The target was a DUF4265 domain-containing protein from Pseudovibrio.

Target sequence: MTSPRDIFEISLPLNPQDWHGYTSEQVWASAVGDGRYKLENTPFFAHGLALGDVVRARKSKGKLLFEAVMTPSGHATYRIIIEDEASPEEVNQFWGRLDALGCTCEDIEGDLPLFSIDVPPGIDLDTVRARLQEGEDYGVWSFEEACCPA

Starting binder sequence: NEPFDIIEYRDRLRDFRRFLRDFLRRNPDLSAEDVAEEIREIFEERGFPVRISVDDDGDLRIYLRFRSGGSEAFEEFLDVLDEVRRRLEEEQ

Co-folded model of the target and the binder:
Amino acid sequence: MTSPRDIFEISLPLNPQDWHGYTSEQVWASAVGDGRYKLENTPFFAHGLALGDVVRARKSKGKLLFEAVMTPSGHATYRIIIEDEASPEEVNQFWGRLDALGCTCEDIEGDLPLFSIDVPPGIDLDTVRARLQEGEDYGVWSFEEACCPA
Amino acid sequence: NEPFDIIEYRDRLRDFRRFLRDFLRRNPDLSAEDVAEEIREIFEERGFPVRISVDDDGDLRIYLRFRSGGSEAFEEFLDVLDEVRRRLEEEQ
């Protein structure tokens, strides 16, 4: 069991010209030694990162700054933004299809209706994409693929 | 087994985070580290994974994940959120 006091915050660089306008986001990680950290949540904006990835980060000006993915976890990362007009019942109908596959989600802090979605290794990504597309076609969310293992 | 309600999850988690921020601001004499430990113990007693830390400014930084186990497991998770709130408020 990892001690709760071993949790770190890593700053991930973002392109502020993307739709969100941010320059960075923070992700939680546990230390695994030698400047390496295992991601403990699924990023909301950064691309190319997934839950459980082992990354290298360096300390700079009191912050941990992301440098590189060292060991990909095999997880995939998706995101949905819930449409304002979608009812909770509709959203849960389509979310239930992803939940049934074994996907999990995290709510972003703040007011954005954004969830990051984790897909553990071994789940058929074509099926995950189809379920996400069903919700987008119905109009309950838009989605993106942020990390897909090779 | 019904899937858990992702909208209720979002709403309850956001309310819980807001409660914790307000609670610490109302109780500046309490150690954020002690509050974090109490929260951690309650979640661990109930078998829910949580990671919680106190940042350099003294604010709680909470990573809560709920892995789906259907609506029954989700109701247990919500009960843990309510228990934390109840115990913290009663202790003051």

All structures and binding outcomes reported here were computed rather than measured.

The first design carried D5I. Binder Asp5, in the N-terminal loop, had contacted and hydrogen-bonded to target Asn92. The replacement decreased the predicted affinity relative to the starting binder, which remained the reference. Ile5 still touched Asn92 but lacked the hydrogen bond, and binder Pro3 lost contact with target Gly96 and Asp99. A polar side chain probably suited the Asn92 amide better.

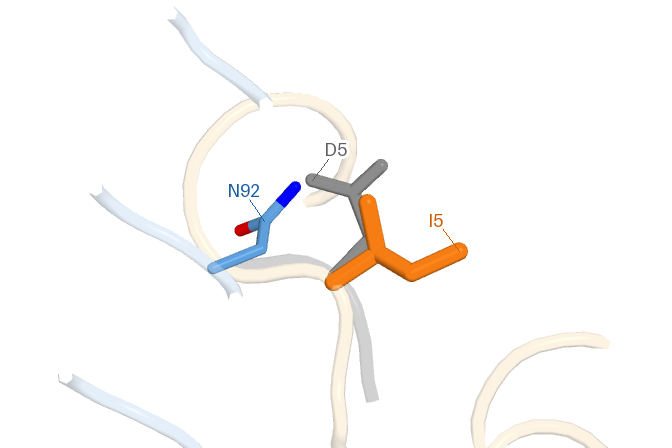
D5I beside target Asn92, with the old side chain in gray, the new one in orange and target residues in blue. The close-ups each come from a single predicted structure, whose polar contacts are dashed; the discussion ignores those that don't recur across predictions.

R51F altered the binder's first strand, where Arg51 had touched target Ile7 and formed a salt bridge with Glu40. Under this replacement, the predicted affinity moved sharply upward, and the design became the reference. Phe51 lay against target Ile7, Trp28 and Glu40. Covering this largely nonpolar patch with an aromatic ring apparently outweighed the lost salt bridge.

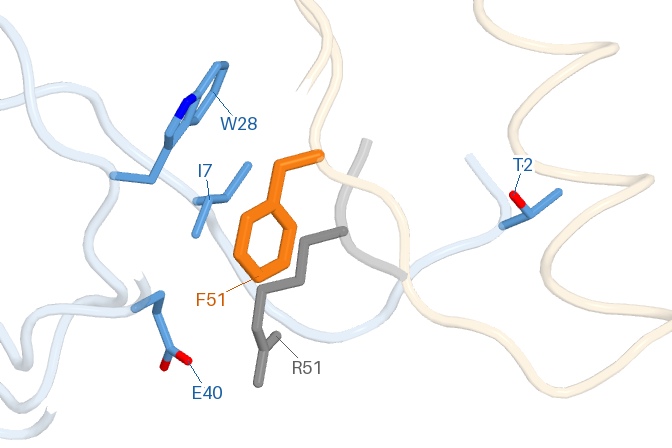
R51F with target Thr2, Ile7, Trp28 and Glu40.

F51Q was evaluated next, exchanging the ring that contacted target Ile7, Trp28 and Glu40 for an amide. This binder was predicted to bind more weakly than the reference, so Phe51 was retained. Gln51 reached Ile7 and Trp28 but not Glu40. Its narrower, polar side chain probably covered the patch less effectively.

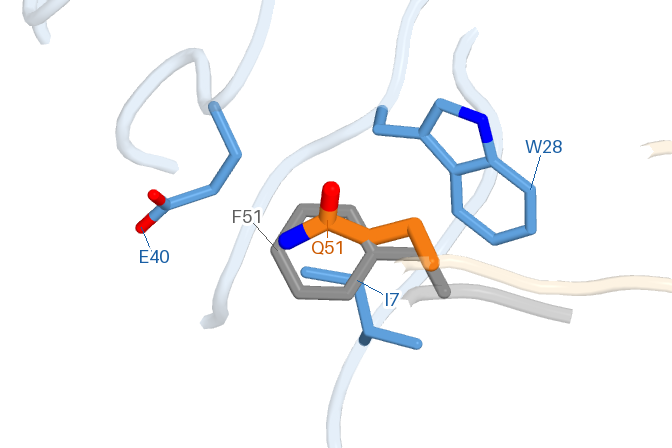
F51Q with target Ile7, Trp28 and Glu40.

The next design combined I6K, R14Y and E44D. In the binder's first helix, Ile6 had rested against target Trp95, Cys105 and Phe115, with a backbone hydrogen bond to Asn92. Binder Arg14 had paired with target Asp107, touched Asp111 and hydrogen-bonded to the Gly110 and Leu112 backbone, while binder Glu44 only grazed target Thr2. Versus the reference, the variant was predicted to be much the weaker binder and was discarded. No reliable bound arrangement emerged. Placing lysine in a hydrophobic site and removing arginine from an acidic one were both plausible causes.

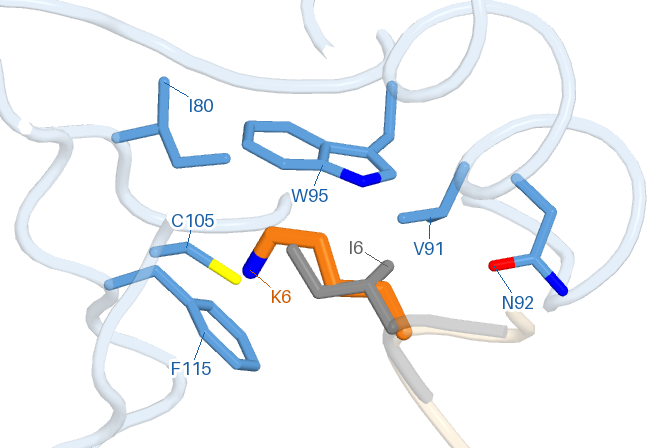
I6K with target Ile80, Val91, Asn92, Trp95, Cys105 and Phe115.

R10H, L13N and D56E were introduced together. In the first helix, binder Arg10 had contacted target Asp107 and Phe115, and binder Leu13 had only brushed Asp107; the binder's loop residue Asp56 had no persistent partner. The replacements increased the predicted affinity, and all three entered the reference. His10 hydrogen-bonded to target Asp107 and the Gly110 and Leu112 backbone while contacting Pro113 and Phe115. Asn13 also hydrogen-bonded to Asp107, binder Arg14 lost its salt bridge to that residue, and Glu56 stayed unengaged. The new polar network probably helped, although individual contributions were not separated.

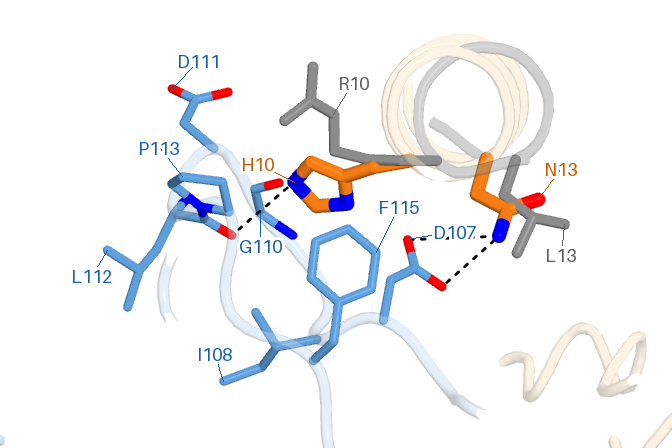
R10H and L13N with target Asp107, Ile108, Gly110, Asp111, Leu112, Pro113 and Phe115.

Another design carried E37Q, F51L and R67F. Binder Glu37, in the second helix, had formed a salt bridge with target Arg5, and binder Phe51 had covered target Ile7, Trp28 and Glu40. The binder's loop residue Arg67 had hydrogen-bonded to target Thr42 and Thr104 and paired with Glu106. The predicted affinity moved downward, and the reference stood. Gln37 had no lasting partner, Leu51 missed Glu40, and Phe67 kept only a contact with Thr104. Lost charge pairing or the smaller side chain at position 51 could have been responsible.

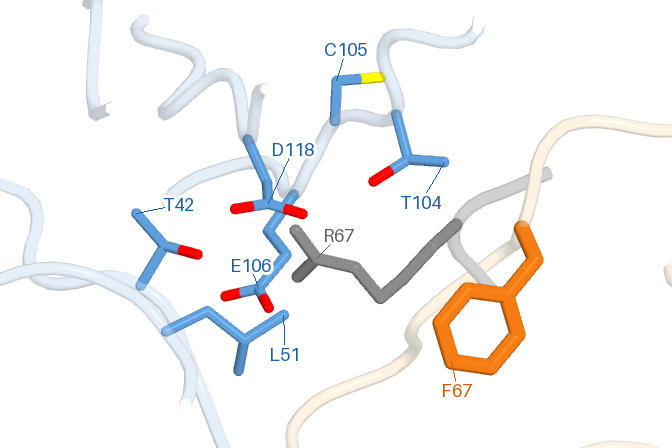
R67F with target Thr42, Leu51, Thr104, Cys105, Glu106 and Asp118.

R67K was then evaluated alone, replacing the binder arginine that engaged target Thr42, Thr104 and Glu106. This binder was predicted to bind far more weakly than the reference, and Arg67 was kept. The complex could not be modelled with confidence. Lysine preserves the charge but lacks arginine's broad hydrogen-bonding group. That difference hardly explained so large an effect, since the design containing Phe67 had suffered less.

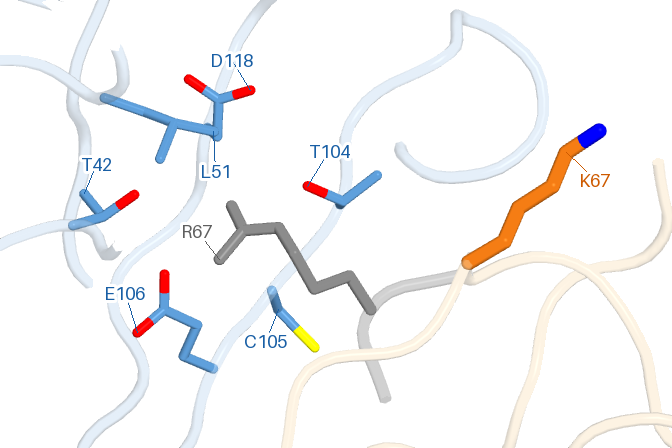
R67K laid onto the reference pose, with target Thr42, Leu51, Thr104, Cys105, Glu106 and Asp118.

H10Y replaced the binder histidine that hydrogen-bonded to target Asp107 and the Gly110 and Leu112 backbone and touched Pro113 and Phe115. Versus the reference, the variant was computed to be a far weaker binder and was set aside. Tyr10 still contacted Pro113 and Phe115, but exchanged the earlier hydrogen bonds for one to the target Asp111 backbone. The longer ring probably could not reproduce the polar geometry of the compact imidazole.

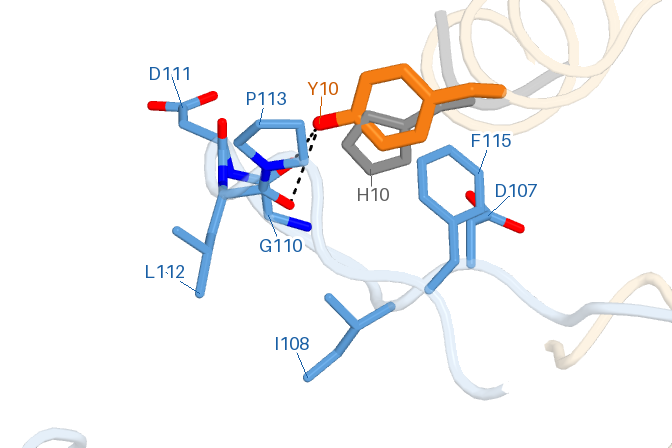
H10Y with target Asp107, Ile108, Gly110, Asp111, Leu112, Pro113 and Phe115.

R17K was paired with R61T. Binder Arg17, in the first helix, had touched target Glu109. Binder Arg61, in the second strand, had formed a salt bridge with target Glu9 and lain against Gln26 and Trp28. The pair decreased the predicted affinity and was not adopted. Lys17 gained a salt bridge and a hydrogen bond to the backbone of Glu109, whereas Thr61 made no sustained contact. Threonine was probably too short to reach the target, although either replacement could have contributed.

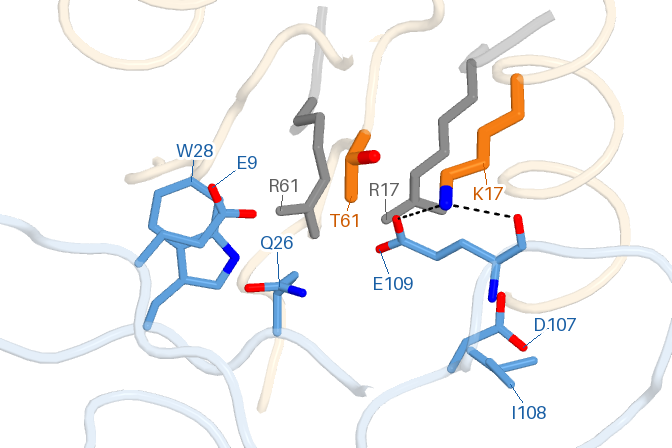
R17K and R61T with target Glu9, Gln26, Trp28, Asp107, Ile108 and Glu109.

D5N, E37D and R40F followed in one design. Binder Asp5 had hydrogen-bonded to target Asn92, while binder Glu37 had paired with target Arg5 and binder Arg40 had sat near that same positive charge. Under these replacements, the modelled affinity moved downward, leaving the reference unchanged. Asn5 and Asp37 preserved their predecessors' interactions, and Phe40 removed the like-charge pairing and touched target Thr2 and Pro4. Binder His10 lost contact with target Pro113, but the contacts offered no clear explanation.

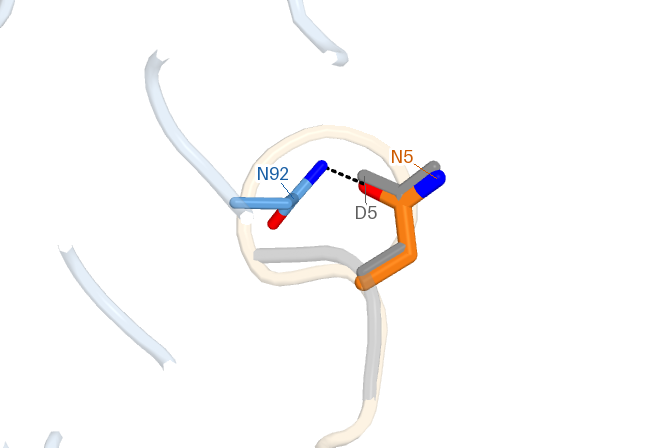
D5N with target Asn92.

E44Y and F51N were evaluated together. Binder Glu44, in the second helix, had no regular partner, whereas binder Phe51 spanned target Ile7, Trp28 and Glu40. This binder was predicted to bind much more weakly than the reference and was dropped. Tyr44 reached target Met1 and Thr2, hydrogen-bonding to the latter's backbone, but Asn51 retained only Trp28. Binder His10 also lost its hydrogen bonds to the target Gly110 and Leu112 backbone. The result was consistent with a preference for a large nonpolar group at position 51, though Tyr44 was not tested separately.

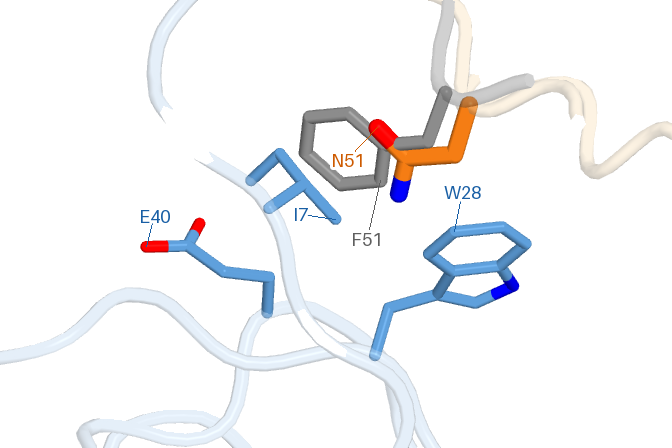
F51N with target Ile7, Trp28 and Glu40.

I7V and Y63S each shortened a binder side chain. Ile7, in the first helix, had contacted target Ile82, Pro88 and Val91. Tyr63, in the second strand, had touched target Trp28, Asn41 and Glu106 and hydrogen-bonded to Glu106. Versus the reference, the variant was predicted to be the stronger binder, and both replacements were carried forward. Val7 kept Pro88 and Val91, and Ser63 kept Trp28 and the Glu106 hydrogen bond. Binder Arg65 gained a hydrogen bond to the target Glu40 backbone, while binder Arg67 lost its bond to Thr104. Reduced bulk may have let the surfaces settle together, but neither replacement could be credited alone.

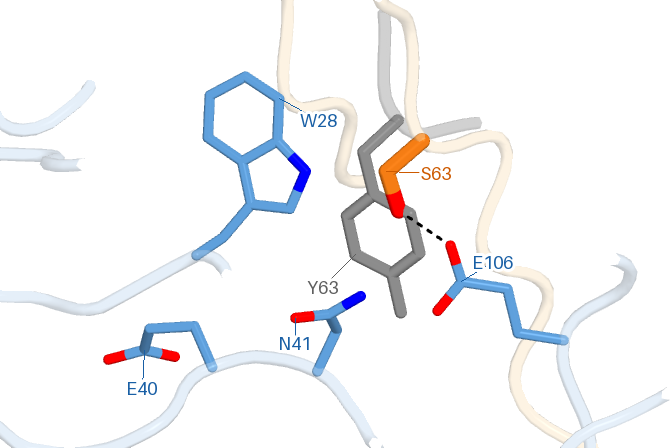
Y63S with target Trp28, Glu40, Asn41 and Glu106.

R17K was then examined by itself. In the current reference, binder Arg17 formed a salt bridge with target Asp107 and touched Glu109. The replacement decreased the predicted affinity, and arginine was retained. Lys17 paired with Glu109 instead of Asp107, and binder His10 lost its hydrogen bond to the target Leu112 backbone, as it had in the earlier Lys17 design. Arginine's longer reach probably supported the network around Asp107 better.

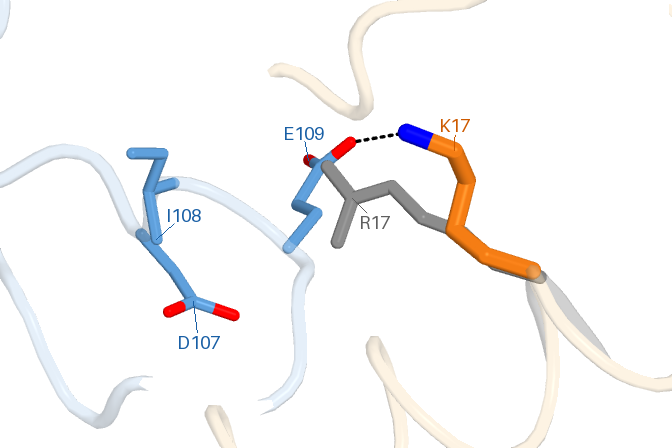
R17K with target Asp107, Ile108 and Glu109.

R18Y altered the adjacent helical position, where binder Arg18 had formed a salt bridge with target Asp111. Under this replacement, the predicted affinity did not move appreciably, and the reference kept Arg18. Tyr18 hydrogen-bonded to Asp111, suggesting that a neutral donor could stand in for the charge at this site.

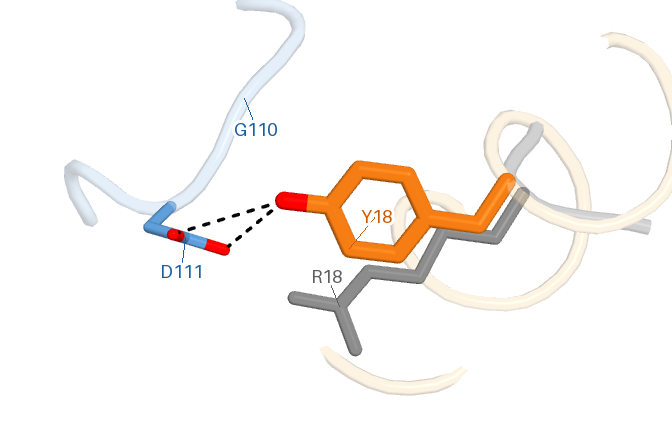
R18Y with target Gly110 and Asp111.

N13V was evaluated next, replacing the binder asparagine that contacted and hydrogen-bonded to target Asp107. This binder was expected to bind more weakly than the reference and was not kept. Val13 scarcely reached Asp107, and binder His10 lost its bond to the target Leu112 backbone. Valine's inability to donate a side-chain hydrogen bond to the carboxylate was the likely cause.

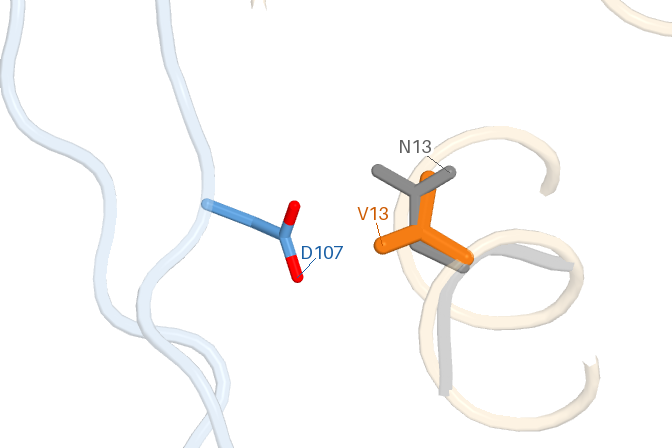
N13V with target Asp107.

F4I, N13I and F66Y were combined. Binder Phe4, in the N-terminal loop, had lain against target Trp95 and Cys105, with a backbone hydrogen bond to Trp95. Binder Asn13 had bonded to target Asp107, and the binder's loop residue Phe66 had only skimmed Cys105. Versus the reference, the variant was predicted to be the weaker binder and was rejected. Ile4, Ile13 and Tyr66 all made only marginal contact with the target. Loss of the Asp107 bond echoed N13V, and loss of aromatic contact with Trp95 may also have mattered.

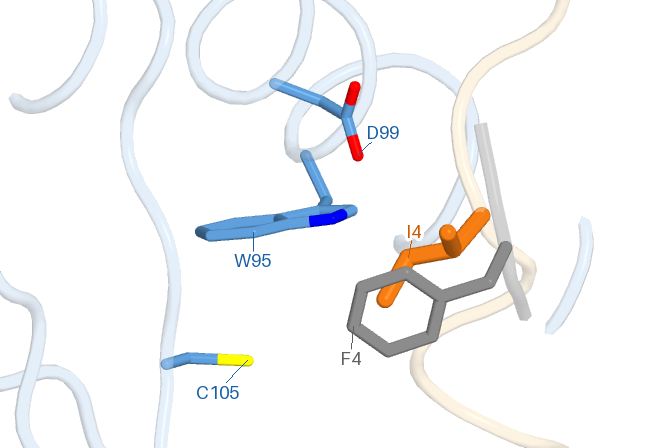
F4I with target Trp95, Asp99 and Cys105.

V7E was introduced with L64I. Binder Val7 had rested on target Pro88 and Val91, while binder Leu64, just beyond the second strand, had only fleetingly met target Glu106. The replacements greatly decreased the predicted affinity, and the reference stood. Glu7 touched only target Ile82, Ile64 had no stable partner, and binder Phe4 lost its Trp95 hydrogen bond and Cys105 contact. A carboxylate on this hydrophobic surface probably disturbed the neighboring loop, although an effect of Ile64 was not excluded.

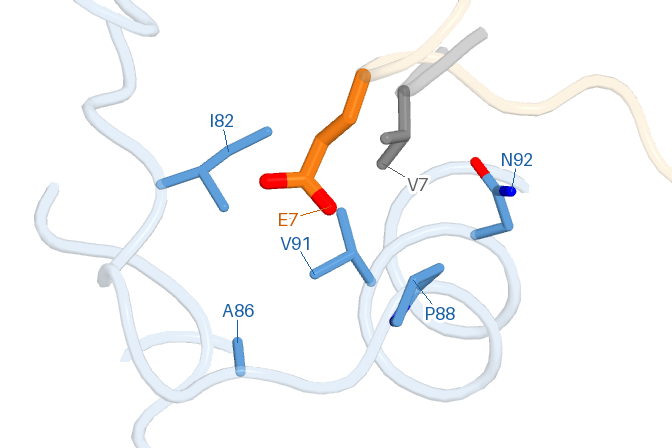
V7E with target Ile82, Ala86, Pro88, Val91 and Asn92.

The best design overall carried I7V, R10H, L13N, R51F, D56E and Y63S. It was predicted to bind far more strongly than the starting binder, and its interface was modelled with confidence.

Final binder sequence: NEPFDIVEYHDRNRDFRRFLRDFLRRNPDLSAEDVAEEIREIFEERGFPVFISVDEDGDLRISLRFRSGGSEAFEEFLDVLDEVRRRLEEEQ

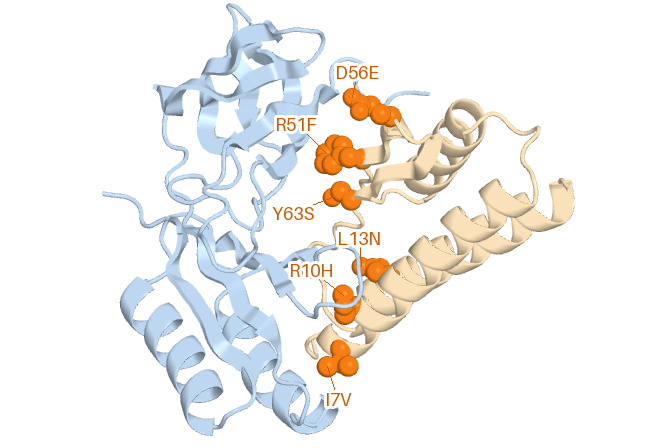
The final complex, with the target in pale blue, the binder in pale orange and side chains that differ from the start as orange spheres.

The predictions favored a binder that matched three regions of this target. The hydrophobic surface formed by target Pro88, Val91, Trp95, Cys105 and Phe115 was best served by nonpolar binder residues Phe4, Ile6 and Val7, with Asp5 hydrogen-bonding to nearby target Asn92. The acidic stretch from target Asp107 to Leu112 favored hydrogen-bond donors along the binder's first helix: a compact histidine at position 10, asparagine at 13 and arginine at 17, alongside Arg14. Position 18 accepted either arginine or tyrosine. Around target Ile7, Trp28 and Glu40, the predictions favored an aromatic ring at binder position 51, accompanied in the best design by Arg61 reaching target Glu9 and a small Ser63 bonding to target Glu106.

The computed outcomes argued against designs with charges at binder positions 6 or 7, aliphatic side chains at 5 or 13, tyrosine at 10, or smaller or polar residues at 51, although several of these were tested only in combination. Lysine was also disfavored in place of binder Arg17 or Arg67, even though Arg67 was not among the final design's main contacts.